# Fitting a nanobody to a response regulator domain

A methionine sits on a helix of the target, with charged residues nearby and a proline-rich loop alongside. This surface belongs to a response regulatory domain-containing protein from Chloroflexota, and the binder is a nanobody, whose recognition loops are CDR1, CDR2 and CDR3. All structures here are computed, and every binding outcome is a prediction drawn from a modelled interface, not a measurement.

Target: MVDTTKSQPIILIVEDTIDFAEMTMRILERIGIHAFHTMTAPEAIDFIGQQCPDLILLDLNLPGQSGWEVLKHLNDSHIDRHVPVIVTSAYSDSANRLVGKLQNVYKYMIKPFPPQDLMQTVREVLNLEEA

Starting nanobody: QVQLVESGGGLVQAGGSLRLSCAASGFTYRPFYMAWYRQAPGKEREWVAAIVLPGGLTKYADSVKGRFTISRDNAKNTVYLQMNSLKPEDTAVYYCYVFSEYDYWGQGTQVTVSA

Predicted structure:
């Protein structure tokens, strides 16, 4: 097992609900990760252009359905490094289920999820399963 | 010292109602997420309902959706579970869970629903 304590993964949280973003950042702190947070798709796209994240937690239900713009940007940008996305949503409607089939989407999670579910998912996607 | 005090359990006939309470105190960091779990004899503890704090985003397990309501009194740091249309399958020990700087669990309160 590779010890990753010397380097910090760059995790971007794209979420317009501040209380849920704070919860999510606290969950990640429990596994030793300091995440970055943006509230809008344009801010997230700017962040991605300046710093390529190792993982994006994306609220699909941003205002004006702009969460889809972040996914489109990832697919269109020809980034050599594959950036996994955990999509979060308050709703389980059928349009959101199709998102789970997109190339970059690792998992689709309905908010609010138990903190342990996110911790486990992030460990899996980043290969941090150190007991 | 962190304390979670659950109350409101008991024996009720099928179709009846109960209201569980979980009073939380003594946290260094405010709670961010509170939930109810339940455990029936011989089964694993299962998630029932949750609320994100303070904004109040909620989610329910399919087995209780439409019958149970989670709510919060922010002034008292208390979370409630209103349980309506109770079924014998709802019989379990109900546990309050709080996510803050650590995982905190209450001691549990018994709910028994008789046919």

Numbering runs sequentially along each chain, without an antibody scheme. Each candidate carries mutations in the nanobody and is compared with its parent, the best design so far.

## Y29L and P54S

Problem: Tyr29 in CDR1 grazes the target's Arg26, and Pro54 in CDR2 rests against its Asp19. What do leucine and serine do here?

Solution: Predicted affinity rises, and this candidate becomes the parent. Both new residues keep the old contacts. The binder's Leu57 gains target Ala90 and its Phe99 gains Met23, while its Val52 leaves Asp19. The loops may settle better, though neither mutation can take the credit alone.

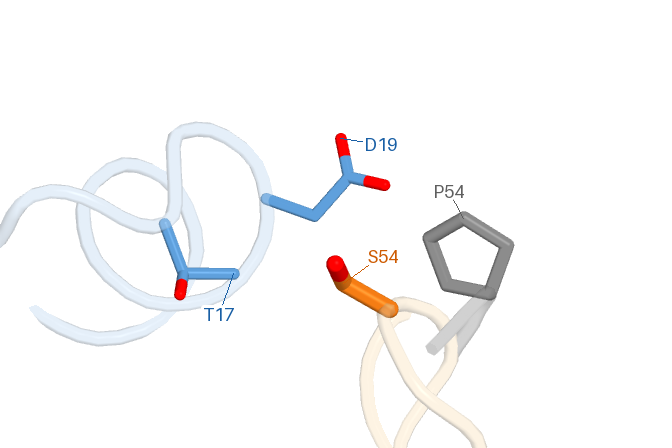
P54S near target Thr17 and Asp19, with the old binder laid onto the new pose; close-ups show old side chains in gray, new in orange and target residues in blue. Each close-up shows one of several predicted models, with close polar atoms joined by dashes; the description keeps to bonds found in a majority of the models.

## L29S, Y33F, V52L and S54P

Problem: Tyr33 in CDR1 lies against target Met23 and the stretch from Pro112 to Pro115. Val52 in CDR2 meets Phe20, Met23 and Pro112, while Leu29 brushes Arg26 and Ser54 touches Asp19. What if all four change?

Solution: Predicted affinity falls sharply, and the parent stays. No reliable pose emerges, so there are no new contacts to read and no mutation to single out.

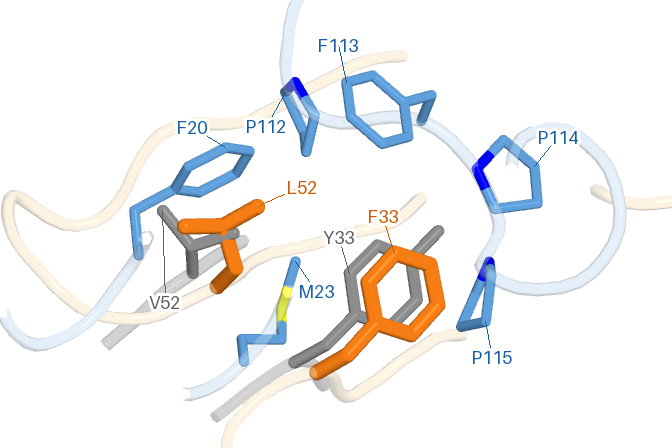
Y33F and V52L with target Phe20, Met23 and Pro112 to Pro115.

## Y33H, A50W, V52A and L57I

Problem: Tyr33, Val52 and Leu57 all press on target Pro112, which Ala50 in CDR2 only skims. Leu57 also reaches Ala90 and Lys111. How does redistributing their bulk play out?

Solution: The candidate is dropped after a steep fall in predicted affinity. Its placement is uncertain. Reshaping so many neighbours of one proline may spoil the fit around it.

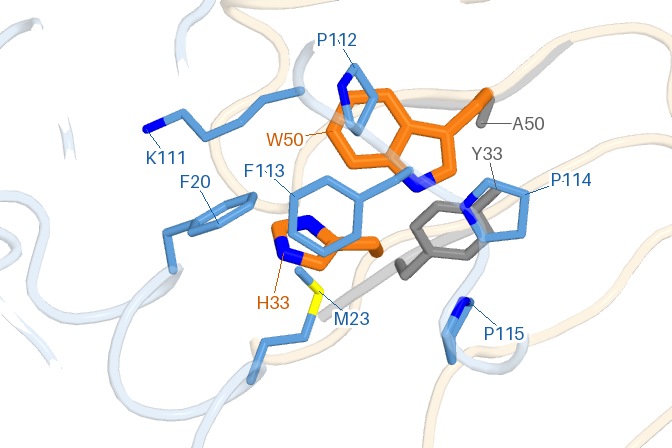
Y33H and A50W laid onto the parent's pose, near target Phe20, Met23 and Lys111 to Pro115.

## K59W

Problem: Lys59 in CDR2 lies against target Pro112. Aromatic rings often stack on prolines, so what does tryptophan do?

Solution: Predicted affinity falls a long way, and Lys59 stays. The model cannot place this candidate with confidence. A rigid double ring may not fit where a slender, flexible chain does.

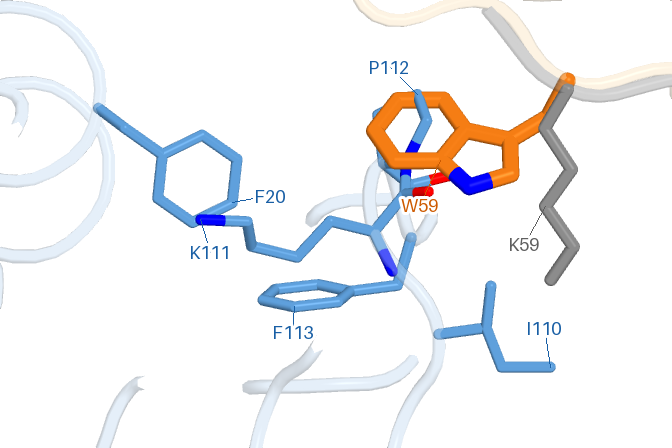
K59W laid onto the parent's pose, near target Phe20 and Ile110 to Phe113.

## F32Y and L53T

Problem: Phe32 in CDR1 sits against target Glu22 and Met23, and Leu53 in CDR2 grazes Asp19. What follows when each position gains a hydroxyl?

Solution: There is a large fall in predicted affinity, so neither mutation is kept. Tyr32 adds target Arg26 to its contacts, and the binder's Tyr97 hydrogen-bonds to Gln116, while Thr53 has no lasting contact. These changes do not explain the loss; Leu53 might help support its loop.

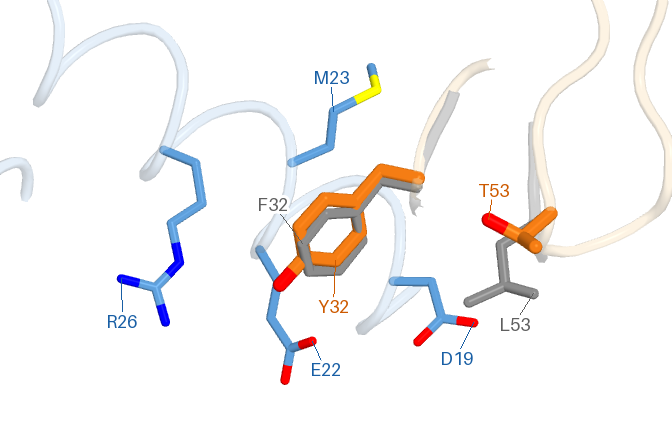
F32Y and L53T with target Asp19, Glu22, Met23 and Arg26.

## Y33S

Problem: Tyr33 spans target Met23, Pro112, Phe113, Pro114 and Pro115. What happens with serine, which has a hydroxyl but no ring?

Solution: Predicted affinity falls heavily, and no dependable pose remains. The parent keeps Tyr33, whose ring probably fills a nonpolar space between helix and loop that serine would leave empty.

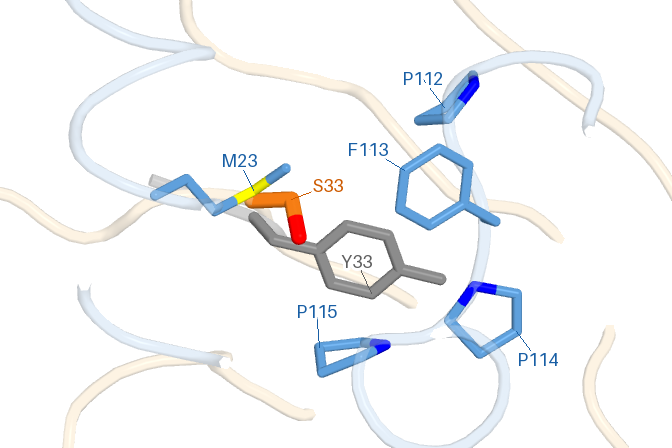
Y33S laid onto the parent's pose, with target Met23 and Pro112 to Pro115.

## F32W

Problem: Phe32 touches target Glu22 and Met23. Does a larger aromatic side chain make a difference?

Solution: Predicted affinity holds about level, and the parent is unchanged. Trp32 keeps both contacts and extends to target Asp19 and Arg26. There seems to be room here, but touching more residues need not improve the fit.

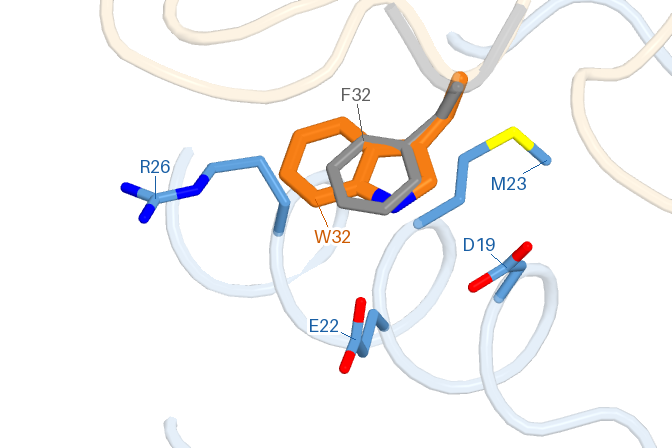
F32W with target Asp19, Glu22, Met23 and Arg26.

## E101D

Problem: Glu101 in CDR3 makes only glancing contact with the target's Arg30. What comes of shortening it while keeping its charge?

Solution: Predicted affinity rises, and Asp101 passes into the new parent. It still hardly touches the arginine, but the binder's neighbouring Tyr102 now leans on that residue. The benefit may be indirect, through the shape of CDR3.

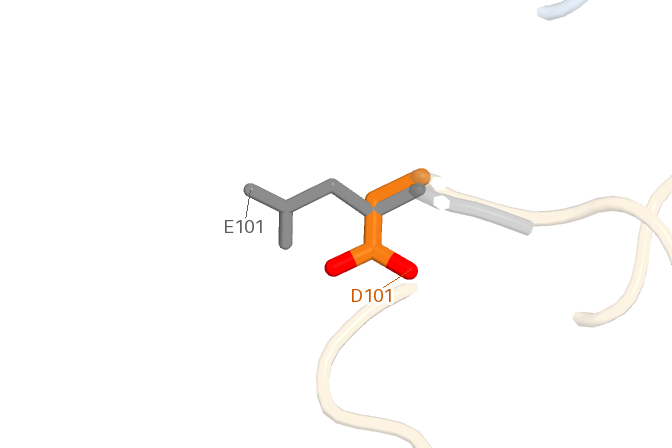
E101D, with no target residue close enough to be drawn.

## F32R

Problem: Phe32 contacts target Glu22 and Met23, with the acidic Asp19 close by. How does a positive charge fare?

Solution: Predicted affinity falls sharply, and Phe32 is retained. Arg32 forms salt bridges with target Asp19 and Glu22, but the binder's own Arg30 loses its bridges to that same pair. Arg32 also lies near the positive target Arg26. It seems to displace existing bridges while adding repulsion.

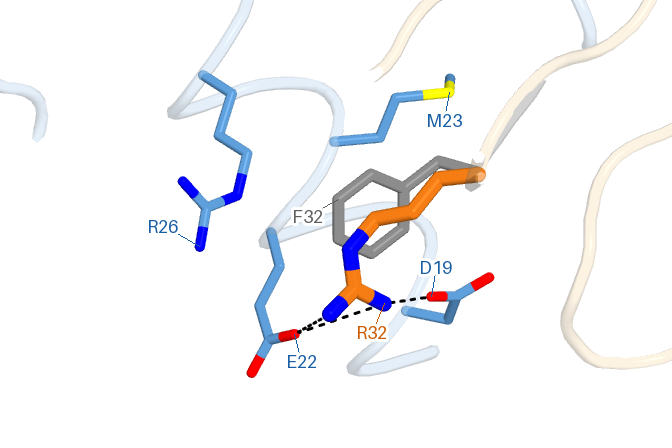
F32R with target Asp19, Glu22, Met23 and Arg26.

## F32Y, V52L, Y102N and D103E

Problem: Phe32 meets target Glu22 and Met23, and Val52 meets Phe20 and Pro112. In CDR3, Tyr102 rests on the target's Arg30, while Asp103 forms a salt bridge with it and a hydrogen bond with Gln116. What is the combined effect?

Solution: Predicted affinity rises, and all four mutations carry forward. Tyr32 hydrogen-bonds to target Glu22 and reaches Asp19, Leu52 adds Met23, and the binder's Ala50 settles against Pro112. Asn102 hydrogen-bonds to the target's Arg30, while Glu103 gives up the salt bridge but holds Gln116.

Fuller packing and new hydrogen bonds plausibly help, though no mutation is isolated. F32Y and V52L each appeared earlier in a losing candidate, so a combination's result is no verdict on its members.

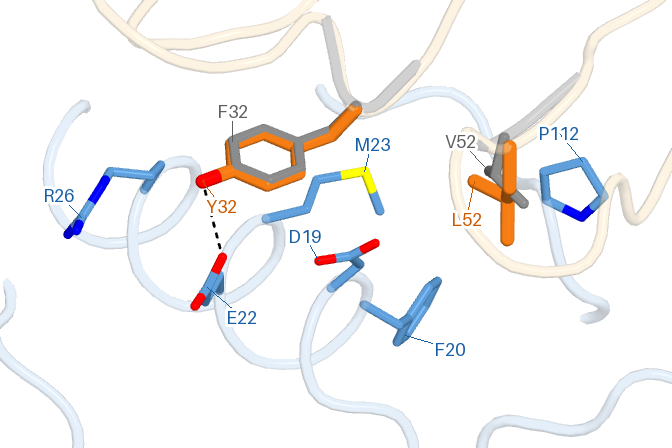
F32Y and V52L with target Asp19, Phe20, Glu22, Met23, Arg26 and Pro112.

## L52F and S54R

Problem: Leu52 nestles against target Phe20, Met23 and Pro112, and Ser54 touches Asp19. What do a ring and a positive charge bring?

Solution: Predicted affinity falls, and the parent stands. Phe52 adds target Asp19, but Arg54 finds no stable partner. Despite some new contacts elsewhere, the binder's Arg30 loses its bridge to Glu22 and its Ala50 leaves Pro112. The extra bulk may nudge the loops out of place.

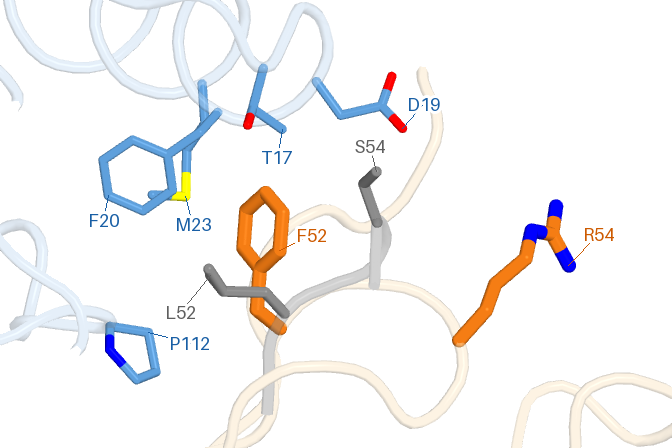
L52F and S54R with target Thr17, Asp19, Phe20, Met23 and Pro112.

## Y32W and L57I

Problem: Tyr32 lies along target Asp19, Glu22 and Met23 and hydrogen-bonds to Glu22. Leu57 touches Ala90, Lys111 and Pro112. What do a larger ring and an isomer of leucine change?

Solution: A large fall in predicted affinity rules this candidate out. Trp32 keeps the packing without the hydrogen bond, and Ile57 holds only Pro112. The binder's Ala50, Ser54 and Lys59 also lose contacts. Since tryptophan at 32 was tolerated earlier, isoleucine's branching close to the backbone is a suspect, but the effects cannot be separated.

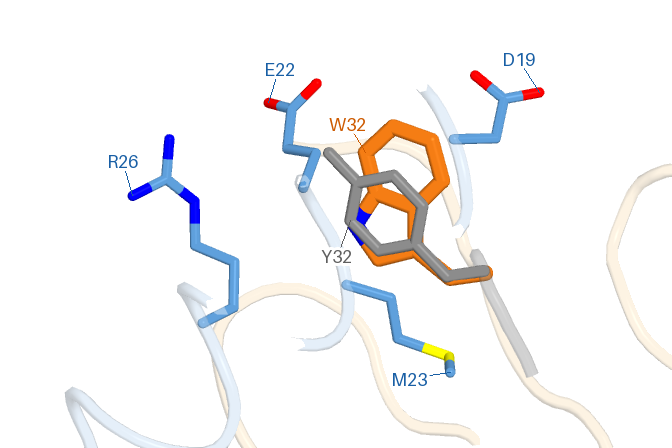
Y32W with target Asp19, Glu22, Met23 and Arg26.

## Y33K

Problem: Tyr33 still covers target Met23 and Pro112 to Pro115. How does lysine's long chain serve in its place?

Solution: Predicted affinity falls steeply, with no trustworthy pose, and Tyr33 stays. Like serine, lysine lacks a flat ring, and it would also bring a charge into largely nonpolar surroundings.

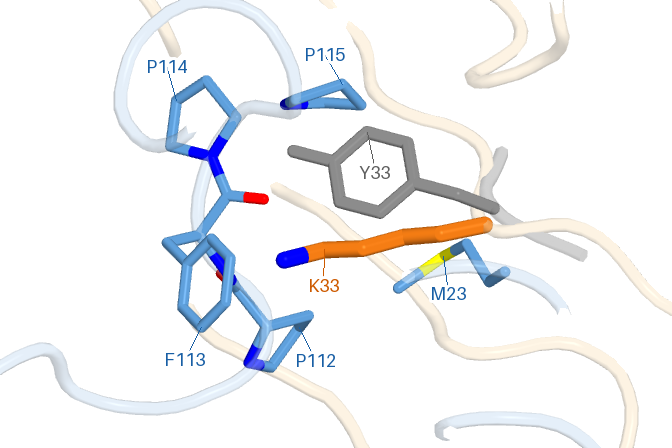
Y33K laid onto the parent's pose, with target Met23 and Pro112 to Pro115.

## Y97W

Problem: Tyr97 in CDR3 rests on target Pro115. What does a broader ring do against this proline?

Solution: The parent is kept, because predicted affinity falls far. With no secure pose to inspect, crowding by the larger ring is only a guess.

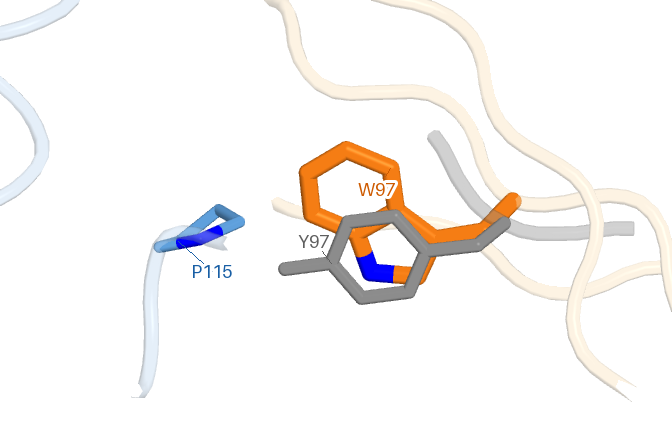
Y97W with target Pro115.

## F99V

Problem: Phe99 in CDR3 contacts the target's Met23, Arg26, Ile27, Arg30 and Pro115. What happens with a smaller side chain that is still hydrophobic?

Solution: Predicted affinity falls greatly, the pose becomes uncertain, and Phe99 remains. Valine is probably too short to link the helix with Pro115 or to cover the nonpolar stems of the arginines.

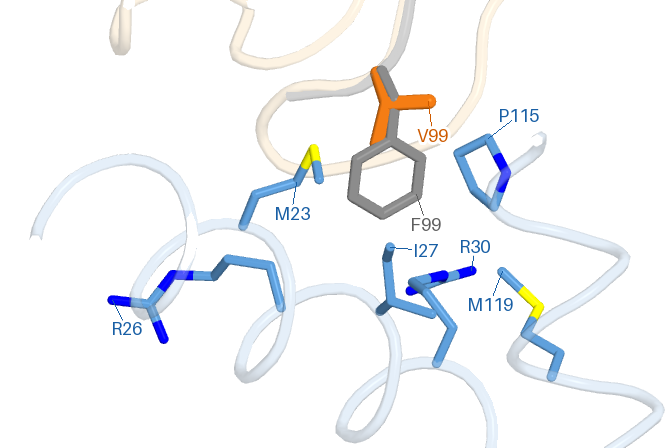
F99V laid onto the parent's pose, with target Met23, Arg26, Ile27, Arg30, Pro115 and Met119.

## Y32G and K59W

Problem: Tyr32 packs along target Asp19, Glu22 and Met23, and Lys59 now touches Ile110 as well as Pro112. What if one shrinks while the other grows?

Solution: Again predicted affinity falls sharply, without a credible pose, and neither mutation is kept. K59W did this by itself in an earlier parent, so it may suffice here, leaving the cost of glycine unknown.

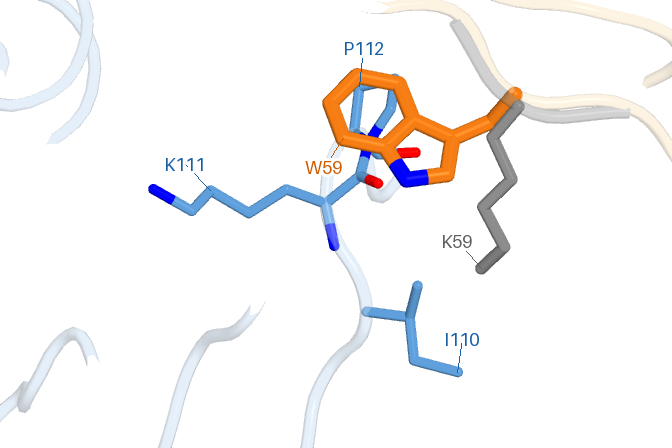
K59W laid onto the parent's pose, with target Ile110, Lys111 and Pro112.

## Y32L, Y33F, S54V and L57G

Problem: Tyr32 and Ser54 contact target Asp19, with Tyr32 also bonding to Glu22. Tyr33 and Leu57 meet the loop around Pro112. What follows from removing three hydroxyls and the leucine side chain?

Solution: Predicted affinity falls by a wide margin, and the parent stays. No convincing pose is found. Lost hydrogen bonding and lost packing could both contribute.

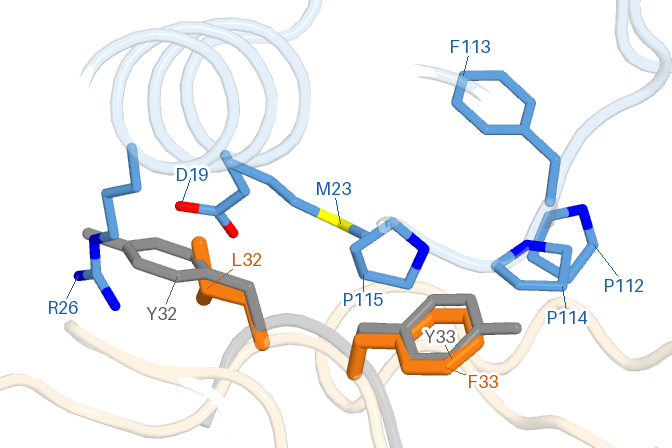
Y33F and Y32L with target Asp19, Met23, Arg26 and Pro112 to Pro115.

## What this target wants

The best design carries Y29L, F32Y, V52L, P54S, E101D, Y102N and D103E. Its predicted affinity is far above that of the start, and its interface is modelled with confidence.

Best design: QVQLVESGGGLVQAGGSLRLSCAASGFTLRPYYMAWYRQAPGKEREWVAAILLSGGLTKYADSVKGRFTISRDNAKNTVYLQMNSLKPEDTAVYYCYVFSDNEYWGQGTQVTVSA

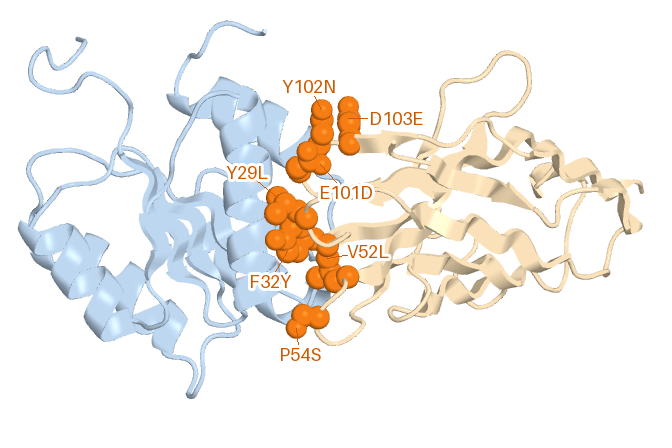
The whole final complex, with the target pale blue, the binder pale orange and side chains that differ from the start as orange spheres.

The predictions favor a nonpolar core over target Met23 and the proline-rich loop, carried by the binder's aromatic Tyr33 and Phe99. Every candidate that replaces either loses its pose, although phenylalanine and histidine at 33 appear only alongside other mutations. Around this core, the favored fit has leucines at binder positions 52 and 57, a small Ala50 and a slender Lys59 against target Pro112, with Tyr97 on Pro115.

At the rim, the predictions favor matched polar partners. The binder's Arg30 pairs with target Asp19 and Glu22, and an aromatic residue at 32, here tyrosine, lies beside them. In CDR3, Asn102 hydrogen-bonds to the target's Arg30 and Glu103 to its Gln116, with aspartate preferred to glutamate at 101.

The predictions argue against tryptophan at binder positions 59 or 97, serine or lysine at 33, valine at 99, and an arginine at 32 that competes for acids already paired.